Biochemist: A leucine sits in a loop of our target, a YlxR domain-containing protein, just ahead of an arginine-glycine-arginine stretch. We have a nanobody to go with it.

The target sequence is: MRTCVGCRAKAAKTELLRVVAVEGAVVPDLRGRSPGRGAHLHVDPGCLALAEKRRAFPRALRVDGPLETTAVRALLESS

The starting nanobody is: EVQLVESGGGLVQAGGSLRLSCVASGITGPPLGMAWYRQPPGNERDWVATILLALIEYADSVKGRFTVSRDNAKNTLYLQMNSLEPEDTATYYCWDQSHDIWGQGTLVTVSS

The predicted pose of the binder on its target:
Amino acid sequence: MRTCVGCRAKAAKTELLRVVAVEGAVVPDLRGRSPGRGAHLHVDPGCLALAEKRRAFPRALRVDGPLETTAVRALLESS
Amino acid sequence: EVQLVESGGGLVQAGGSLRLSCVASGITGPPLGMAWYRQPPGNERDWVATILLALIEYADSVKGRFTVSRDNAKNTLYLQMNSLEPEDTATYYCWDQSHDIWGQGTLVTVSS
């Protein structure tokens, strides 16, 4: 079980997208084993919007400063 | 329990093609993401390609030659390998991101 960084609900790992911080952006974790802290997010644009509104990604990923979310947004909208 | 079984490896001449399969069992639906890795003899396991939802990405060394796909009805991940080079020689592993599980691997040997 993992917690969605957007809605804060617990869900199975199979339902959640793992994301990481790379060069000032939140990106999907293509390798699943990418170095650094990860965060989990439902495959749902609403959960992304909640995470953005709460500024949850910098805190969850333990990085300074704001992070772009355009790559994750594009993936969720095309899925 | 979730299990992954790779197949399709073998000996092929440089310039040839192979298609690898990875069958997933014990799952209730298609995983969000799956990947191919390879381990050349005497080296570490290297990332090859990932399919994650609609996103497909490749390592630079295989772009244009390898194609990943999956058939969710069969719970099968494929790797089509074209224009094979001796440097592609490795044991190829399938990986399920959600459960962090690996298959046993299938050996690909590319002769010059």

How do they meet?

Structural biologist: That leucine is target L30, surrounded by the nanobody's CDR2. CDR1 lies against target T14 to L16, and CDR3 reaches both stretches. Numbering runs sequentially along each chain, without an antibody scheme. Every structure and binding outcome here is a computational prediction, not an assay result. The parent sequence is whichever design leads at the time.

Biochemist: Take nanobody replacements L32Y in CDR1 and S98Y in CDR3. This design and the parent sequence bind about equally: true or false?

Structural biologist: False; predicted binding is far worse. L32 nestles against target T14, E15, L16 and V43, while the S98 backbone hydrogen-bonds to target K13. With the tyrosines, no reliable complex emerges. Their rings may be too bulky, though either could be responsible.

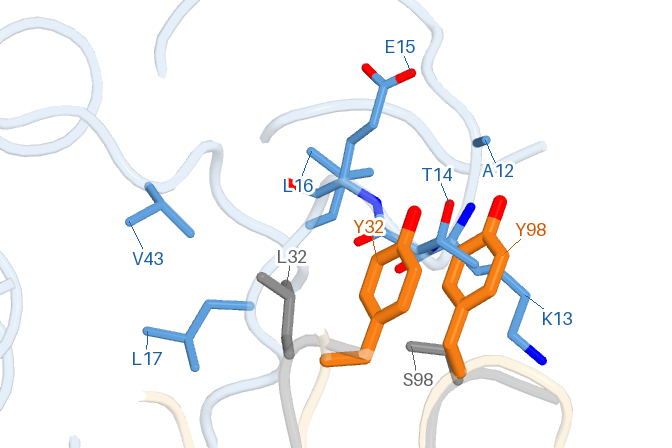
L32Y and S98Y overlaid on the parent pose near target K13, T14 and V43, with old side chains gray, new ones orange and target residues blue. Each close-up shows one of several predicted models, with close polar atoms joined by dashes; the description keeps to bonds found in a majority of the models.

Biochemist: Is L53E in CDR2, together with S98D, deleterious to binding?

Structural biologist: Yes, severely, in the prediction. L53 rests on target V43 and L75, a hydrophobic patch where a carboxylate would shed water without finding a counter-charge. That could explain why the pose becomes uncertain, but S98D may contribute.

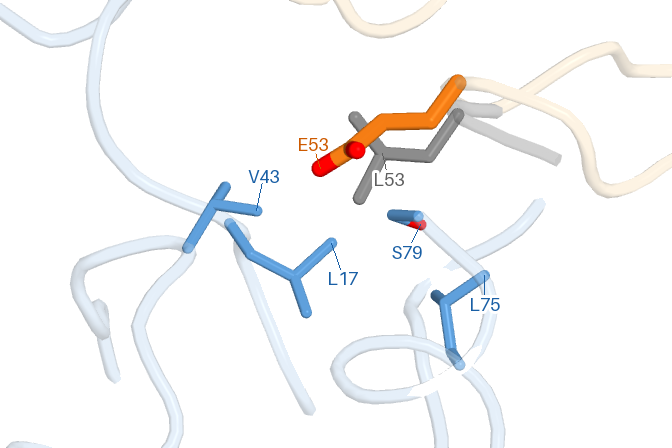
L53E overlaid on the parent pose beside target V43 and L75.

Biochemist: Characterise the effect of S98N alone.

Structural biologist: Unfavourable: predicted binding suffers. N98 keeps the serine's contact with target T14 and hydrogen-bonds to the backbone of target K13 and L16. That looks attractive, so the contacts don't explain the decline.

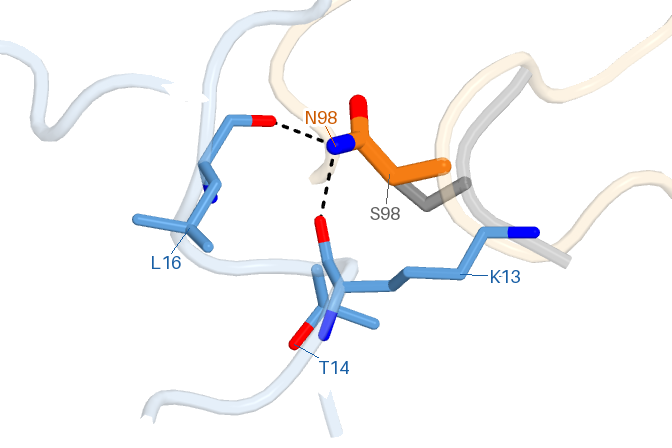
S98N with target K13, T14 and L16.

Biochemist: Is L53W an improvement or a regression?

Structural biologist: A large predicted regression. Leucine's fit against target V43 and L75 gives way to a complex that can't be placed with confidence. Tryptophan is hydrophobic too, so I infer that size and shape also matter here.

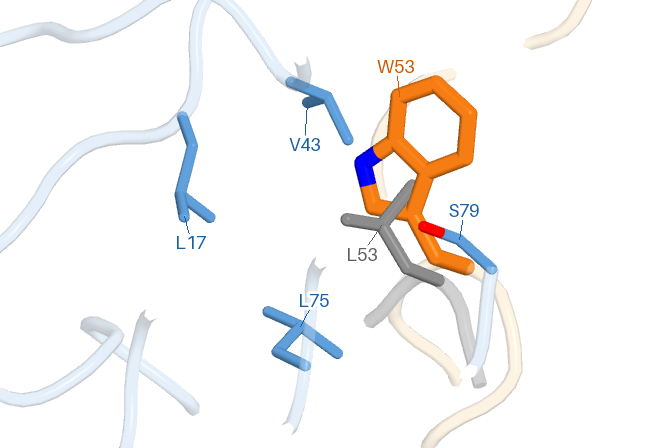
L53W near target L17, V43 and L75.

Biochemist: Compare the parent sequence with a design carrying T50Y in CDR2 and W95S in CDR3. Which binds more tightly?

Structural biologist: The parent sequence is expected to, by far. T50 touches target L30 and hydrogen-bonds to its backbone, while W95 covers target R31 and G32. The new design has no dependable pose. Crowding at 50 and lost surface at 95 are both plausible causes.

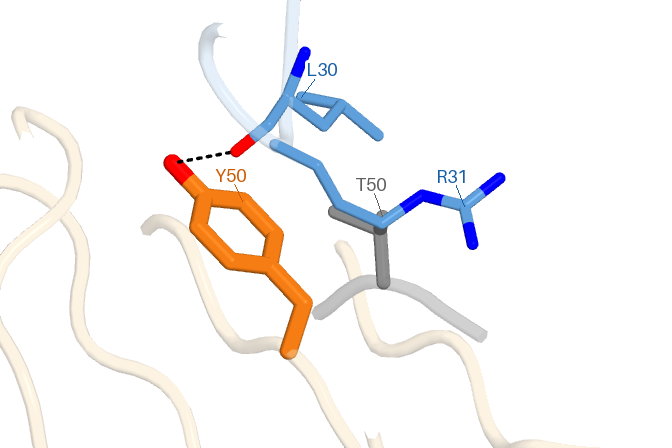
T50Y beside target L30 and R31.

Biochemist: A design with T50W and L53S binds about as well as the parent sequence. True or false?

Structural biologist: False; it is modelled as much worse, with no trustworthy docking. Tryptophan puts a large ring where threonine fits beside target L30, and serine removes most of the hydrocarbon facing target V43 and L75. I can't separate the effects.

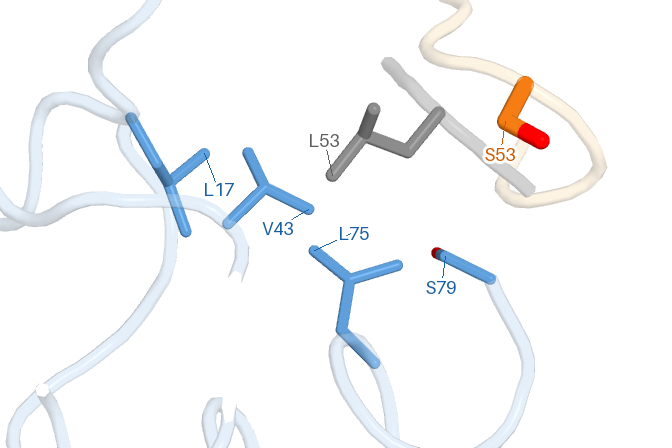
L53S overlaid on the parent pose near target V43 and L75.

Biochemist: Is L53D by itself deleterious?

Structural biologist: Yes, strongly so by prediction, and the binding mode is unresolved. Aspartate branches like leucine but is charged, making it a poor partner for target V43 and L75. With the tryptophan result, this suggests the patch needs both hydrophobicity and moderate size.

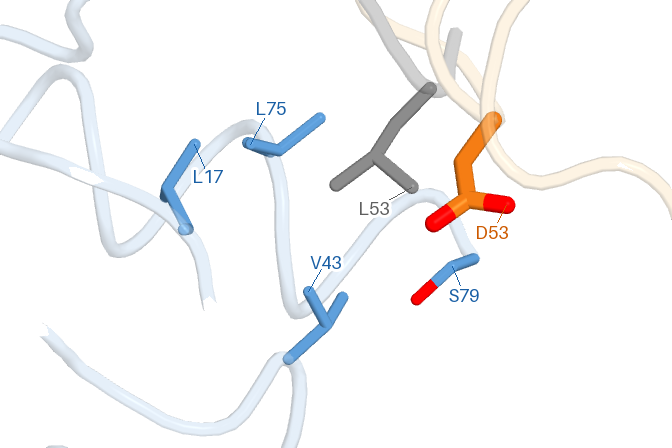
L53D facing target V43 and L75.

Biochemist: How would you characterise S98Q with H99R, both in CDR3?

Structural biologist: Favourable: predicted binding improves. Q98 lies against target K13 and T14, in place of serine's backbone hydrogen bond to K13. R99 settles onto T14, which histidine only grazed. Nearby, nanobody Q97 gains a hydrogen bond to the backbone of target L30, while framework Y37 loses its bond to the backbone of target R31.

Long, flexible side chains may suit this surface because they can lay their methylenes against it and leave their polar tips in water. Neither replacement can take sole credit, and both enter the parent sequence.

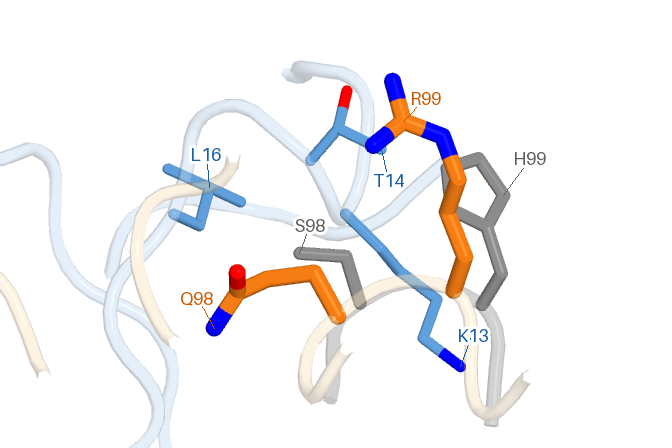
S98Q and H99R with target K13, T14 and L16.

Biochemist: Are I56T and E57D in CDR2 an improvement or a regression on that parent sequence?

Structural biologist: A predicted improvement, so both are kept. Position 56 has no persistent target contact before or after, and the shorter D57 only brushes target L30, where glutamate made firm contact. Nanobody L55 gains contact with target L75. However, T50 and Q97 lose their hydrogen bonds to the backbone of target L30 and D29 respectively, and W95 leaves target G32. The loop may be settling differently, but these contacts don't readily account for the gain.

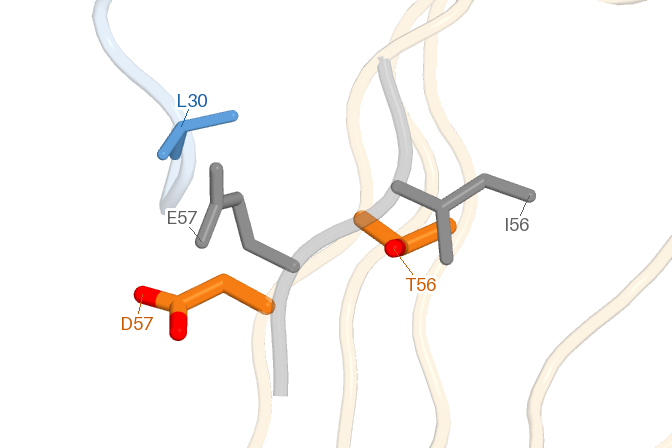
I56T and E57D near target L30.

Biochemist: Which binds more tightly, the T50V design or the parent sequence?

Structural biologist: The T50V design, according to the prediction. In the parent sequence, T50 has lost its hydrogen bond and hardly reaches target L30. Valine has nearly the same shape, with a methyl in place of the hydroxyl, and it sits against both L30 and R31. Exchanging an idle polar group for hydrocarbon probably suits that setting.

Elsewhere, nanobody D57 closes onto L30, L32 gains contact with target T14, and Y37 hydrogen-bonds to target R33. V50 joins the parent sequence.

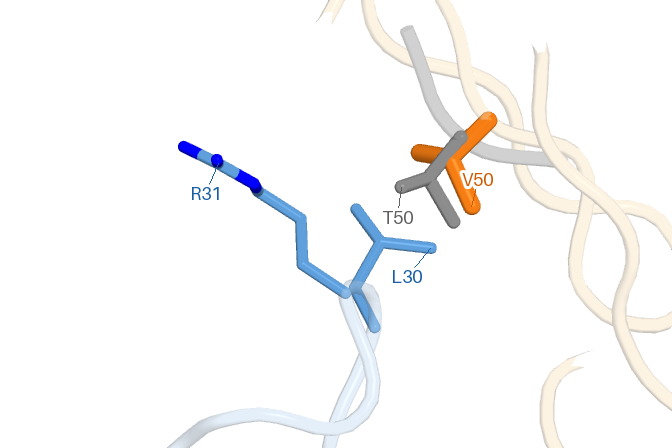
T50V beside target L30 and R31.

Biochemist: With L52W and L55Y in CDR2, binding stays about the same. True or false?

Structural biologist: False; computed binding falls sharply, and no convincing arrangement is found. L52 contacts target L17 and L30, while L55 spans target P28, L30 and L75. These leucines flank L30, and aromatic rings may not fit around it, although the pair doesn't show whether both replacements are harmful.

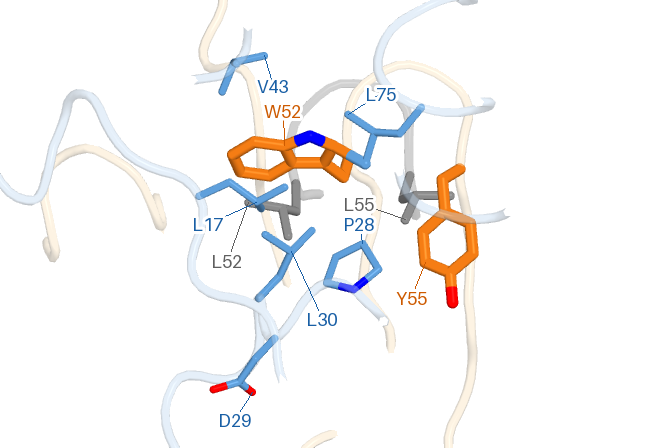
L52W and L55Y among target L17, P28, L30 and L75.

Biochemist: Is Q98H deleterious?

Structural biologist: Yes, it is predicted to be very damaging. Histidine still touches target T14 but loses glutamine's contact with target K13. A shorter, stiffer side chain may be unable to follow that surface, though the lost contact seems a modest explanation for so large a drop.

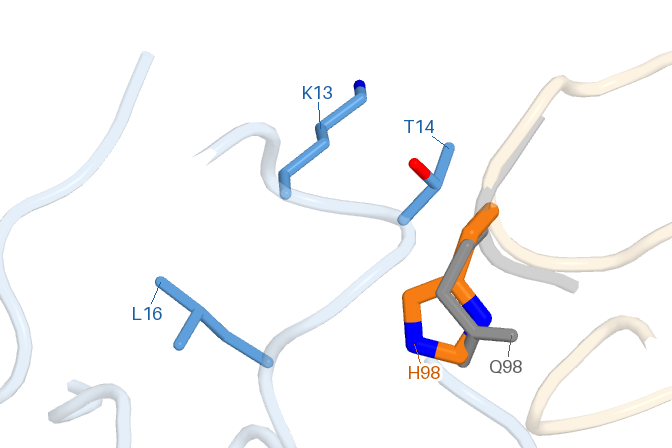
Q98H with target K13, T14 and L16.

Biochemist: Characterise the effect of L53Y.

Structural biologist: Very unfavourable: modelled binding suffers and the pose is no longer credible. Tyrosine brings a broad ring and a hydroxyl to the spot where leucine meets target V43 and L75. As with tryptophan, I suspect it simply doesn't fit.

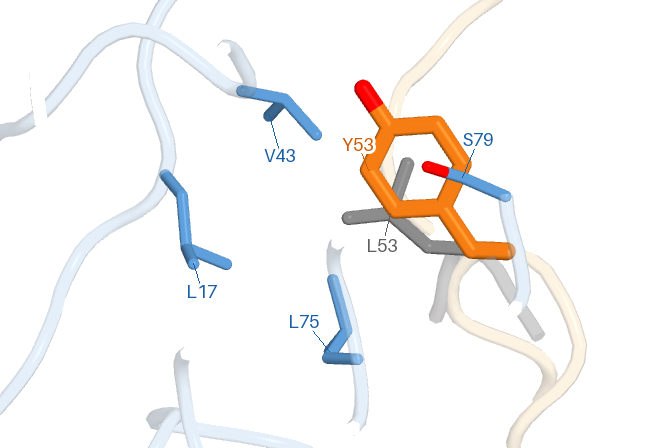
L53Y near target L17, V43 and L75.

Biochemist: Is Q98L an improvement or a regression?

Structural biologist: A steep predicted regression. Glutamine lies along target K13 and T14, whereas the leucine design has no well-defined placement. Leucine is similar in bulk but branches earlier and lacks the amide, so this polar part of the target may need both reach and polarity.

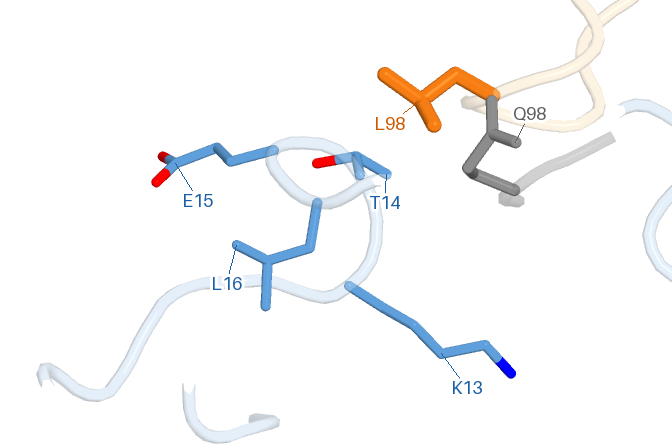
Q98L beside target K13, T14, E15 and L16.

Biochemist: Compare the parent sequence with A54S in CDR2 plus Q97E in CDR3. Which binds more tightly?

Structural biologist: The parent sequence, by a wide predicted margin. A54 only skims target L75, S78 and S79, and serine adds a hydrogen bond to S78. E97 touches target R31 and G32, but it loses glutamine's hydrogen bond to the L30 backbone and brings a negative charge close to target D29.

Nanobody Q98 trades its packing on target K13 for hydrogen bonds to the K13 and L16 backbone. L32 loses target T14, and Y37 loses target R33. Repulsion from D29 is my leading suspect, though Q97E isn't seen alone.

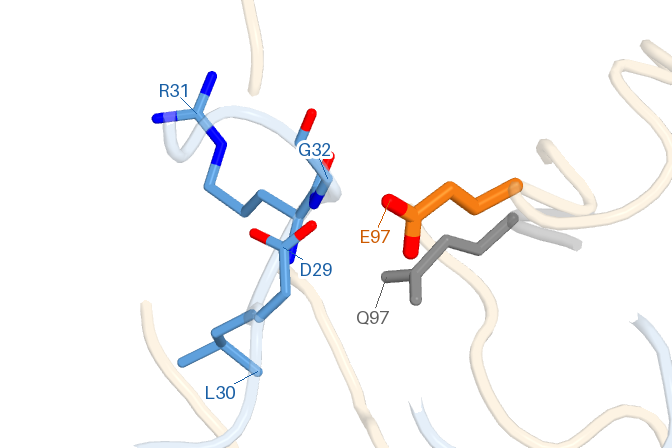
Q97E with target D29, L30, R31 and G32.

Biochemist: A design with L32Y and R99K binds about as well as the parent sequence. True or false?

Structural biologist: False; it is expected to bind far worse, and its pose is uncertain. Tyrosine displaces the leucine fitted against target T14, E15, L16 and V43. Lysine keeps the charge of R99, which rests on T14, but lacks its flat guanidinium. Both designs with L32Y fare badly, which points towards the tyrosine, but each carries another replacement.

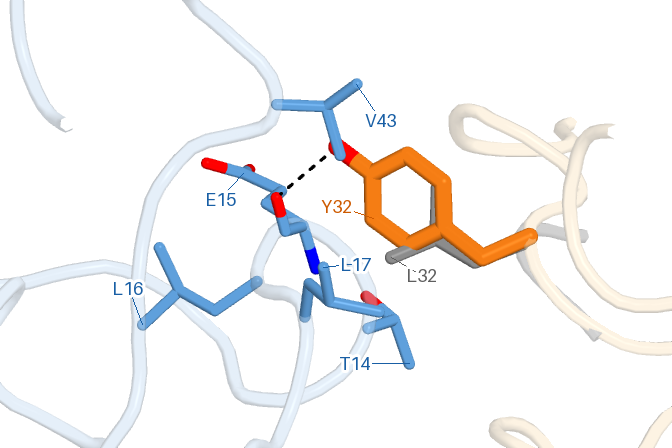
L32Y near target T14, E15, L16 and V43.

Biochemist: Which design comes out best overall?

Structural biologist: The one carrying T50V, I56T, E57D, S98Q and H99R. It is predicted to bind far better than the starting nanobody, with a confidently modelled interface.

Its sequence is: EVQLVESGGGLVQAGGSLRLSCVASGITGPPLGMAWYRQPPGNERDWVAVILLALTDYADSVKGRFTVSRDNAKNTLYLQMNSLEPEDTATYYCWDQQRDIWGQGTLVTVSS

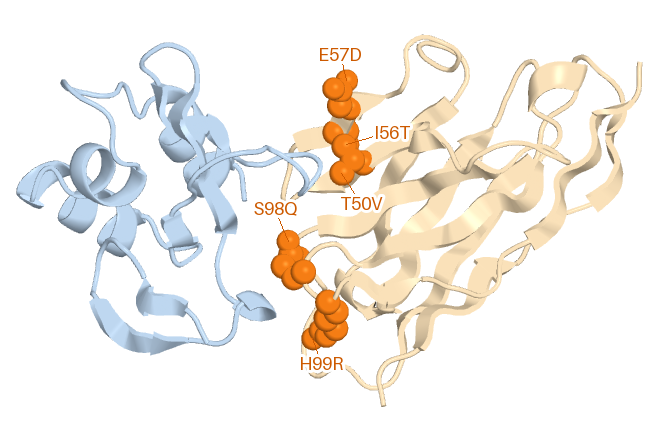
The final complex, with the target pale blue, the nanobody pale orange and the side chains that differ from the start as orange spheres.

Biochemist: So what does this target want from a binder?

Structural biologist: The predictions favour compact aliphatic side chains on its hydrophobic surface. Nanobody V50, L52 and L55 surround target L30, with D57 alongside. L53 covers target V43 and L75, and L32 bridges V43 and the T14 to L16 stretch. From the framework, W47 rests on target R31 and Y37 hydrogen-bonds to target R33.

In CDR3 they favour long polar side chains: neutral Q97 bonding to the target L30 backbone, Q98 along target K13 and T14, and R99 on T14.

They argue against aromatic or acidic residues at 53, and against asparagine, histidine or leucine at 98. More tentatively, because those replacements come in pairs, they disfavour large rings at 32, 50, 52 and 55, and a negative charge at 97 beside target D29. Extra hydrogen bonds don't guarantee a gain here; the predictions lean towards side chains whose shape and polarity match the surface beneath them.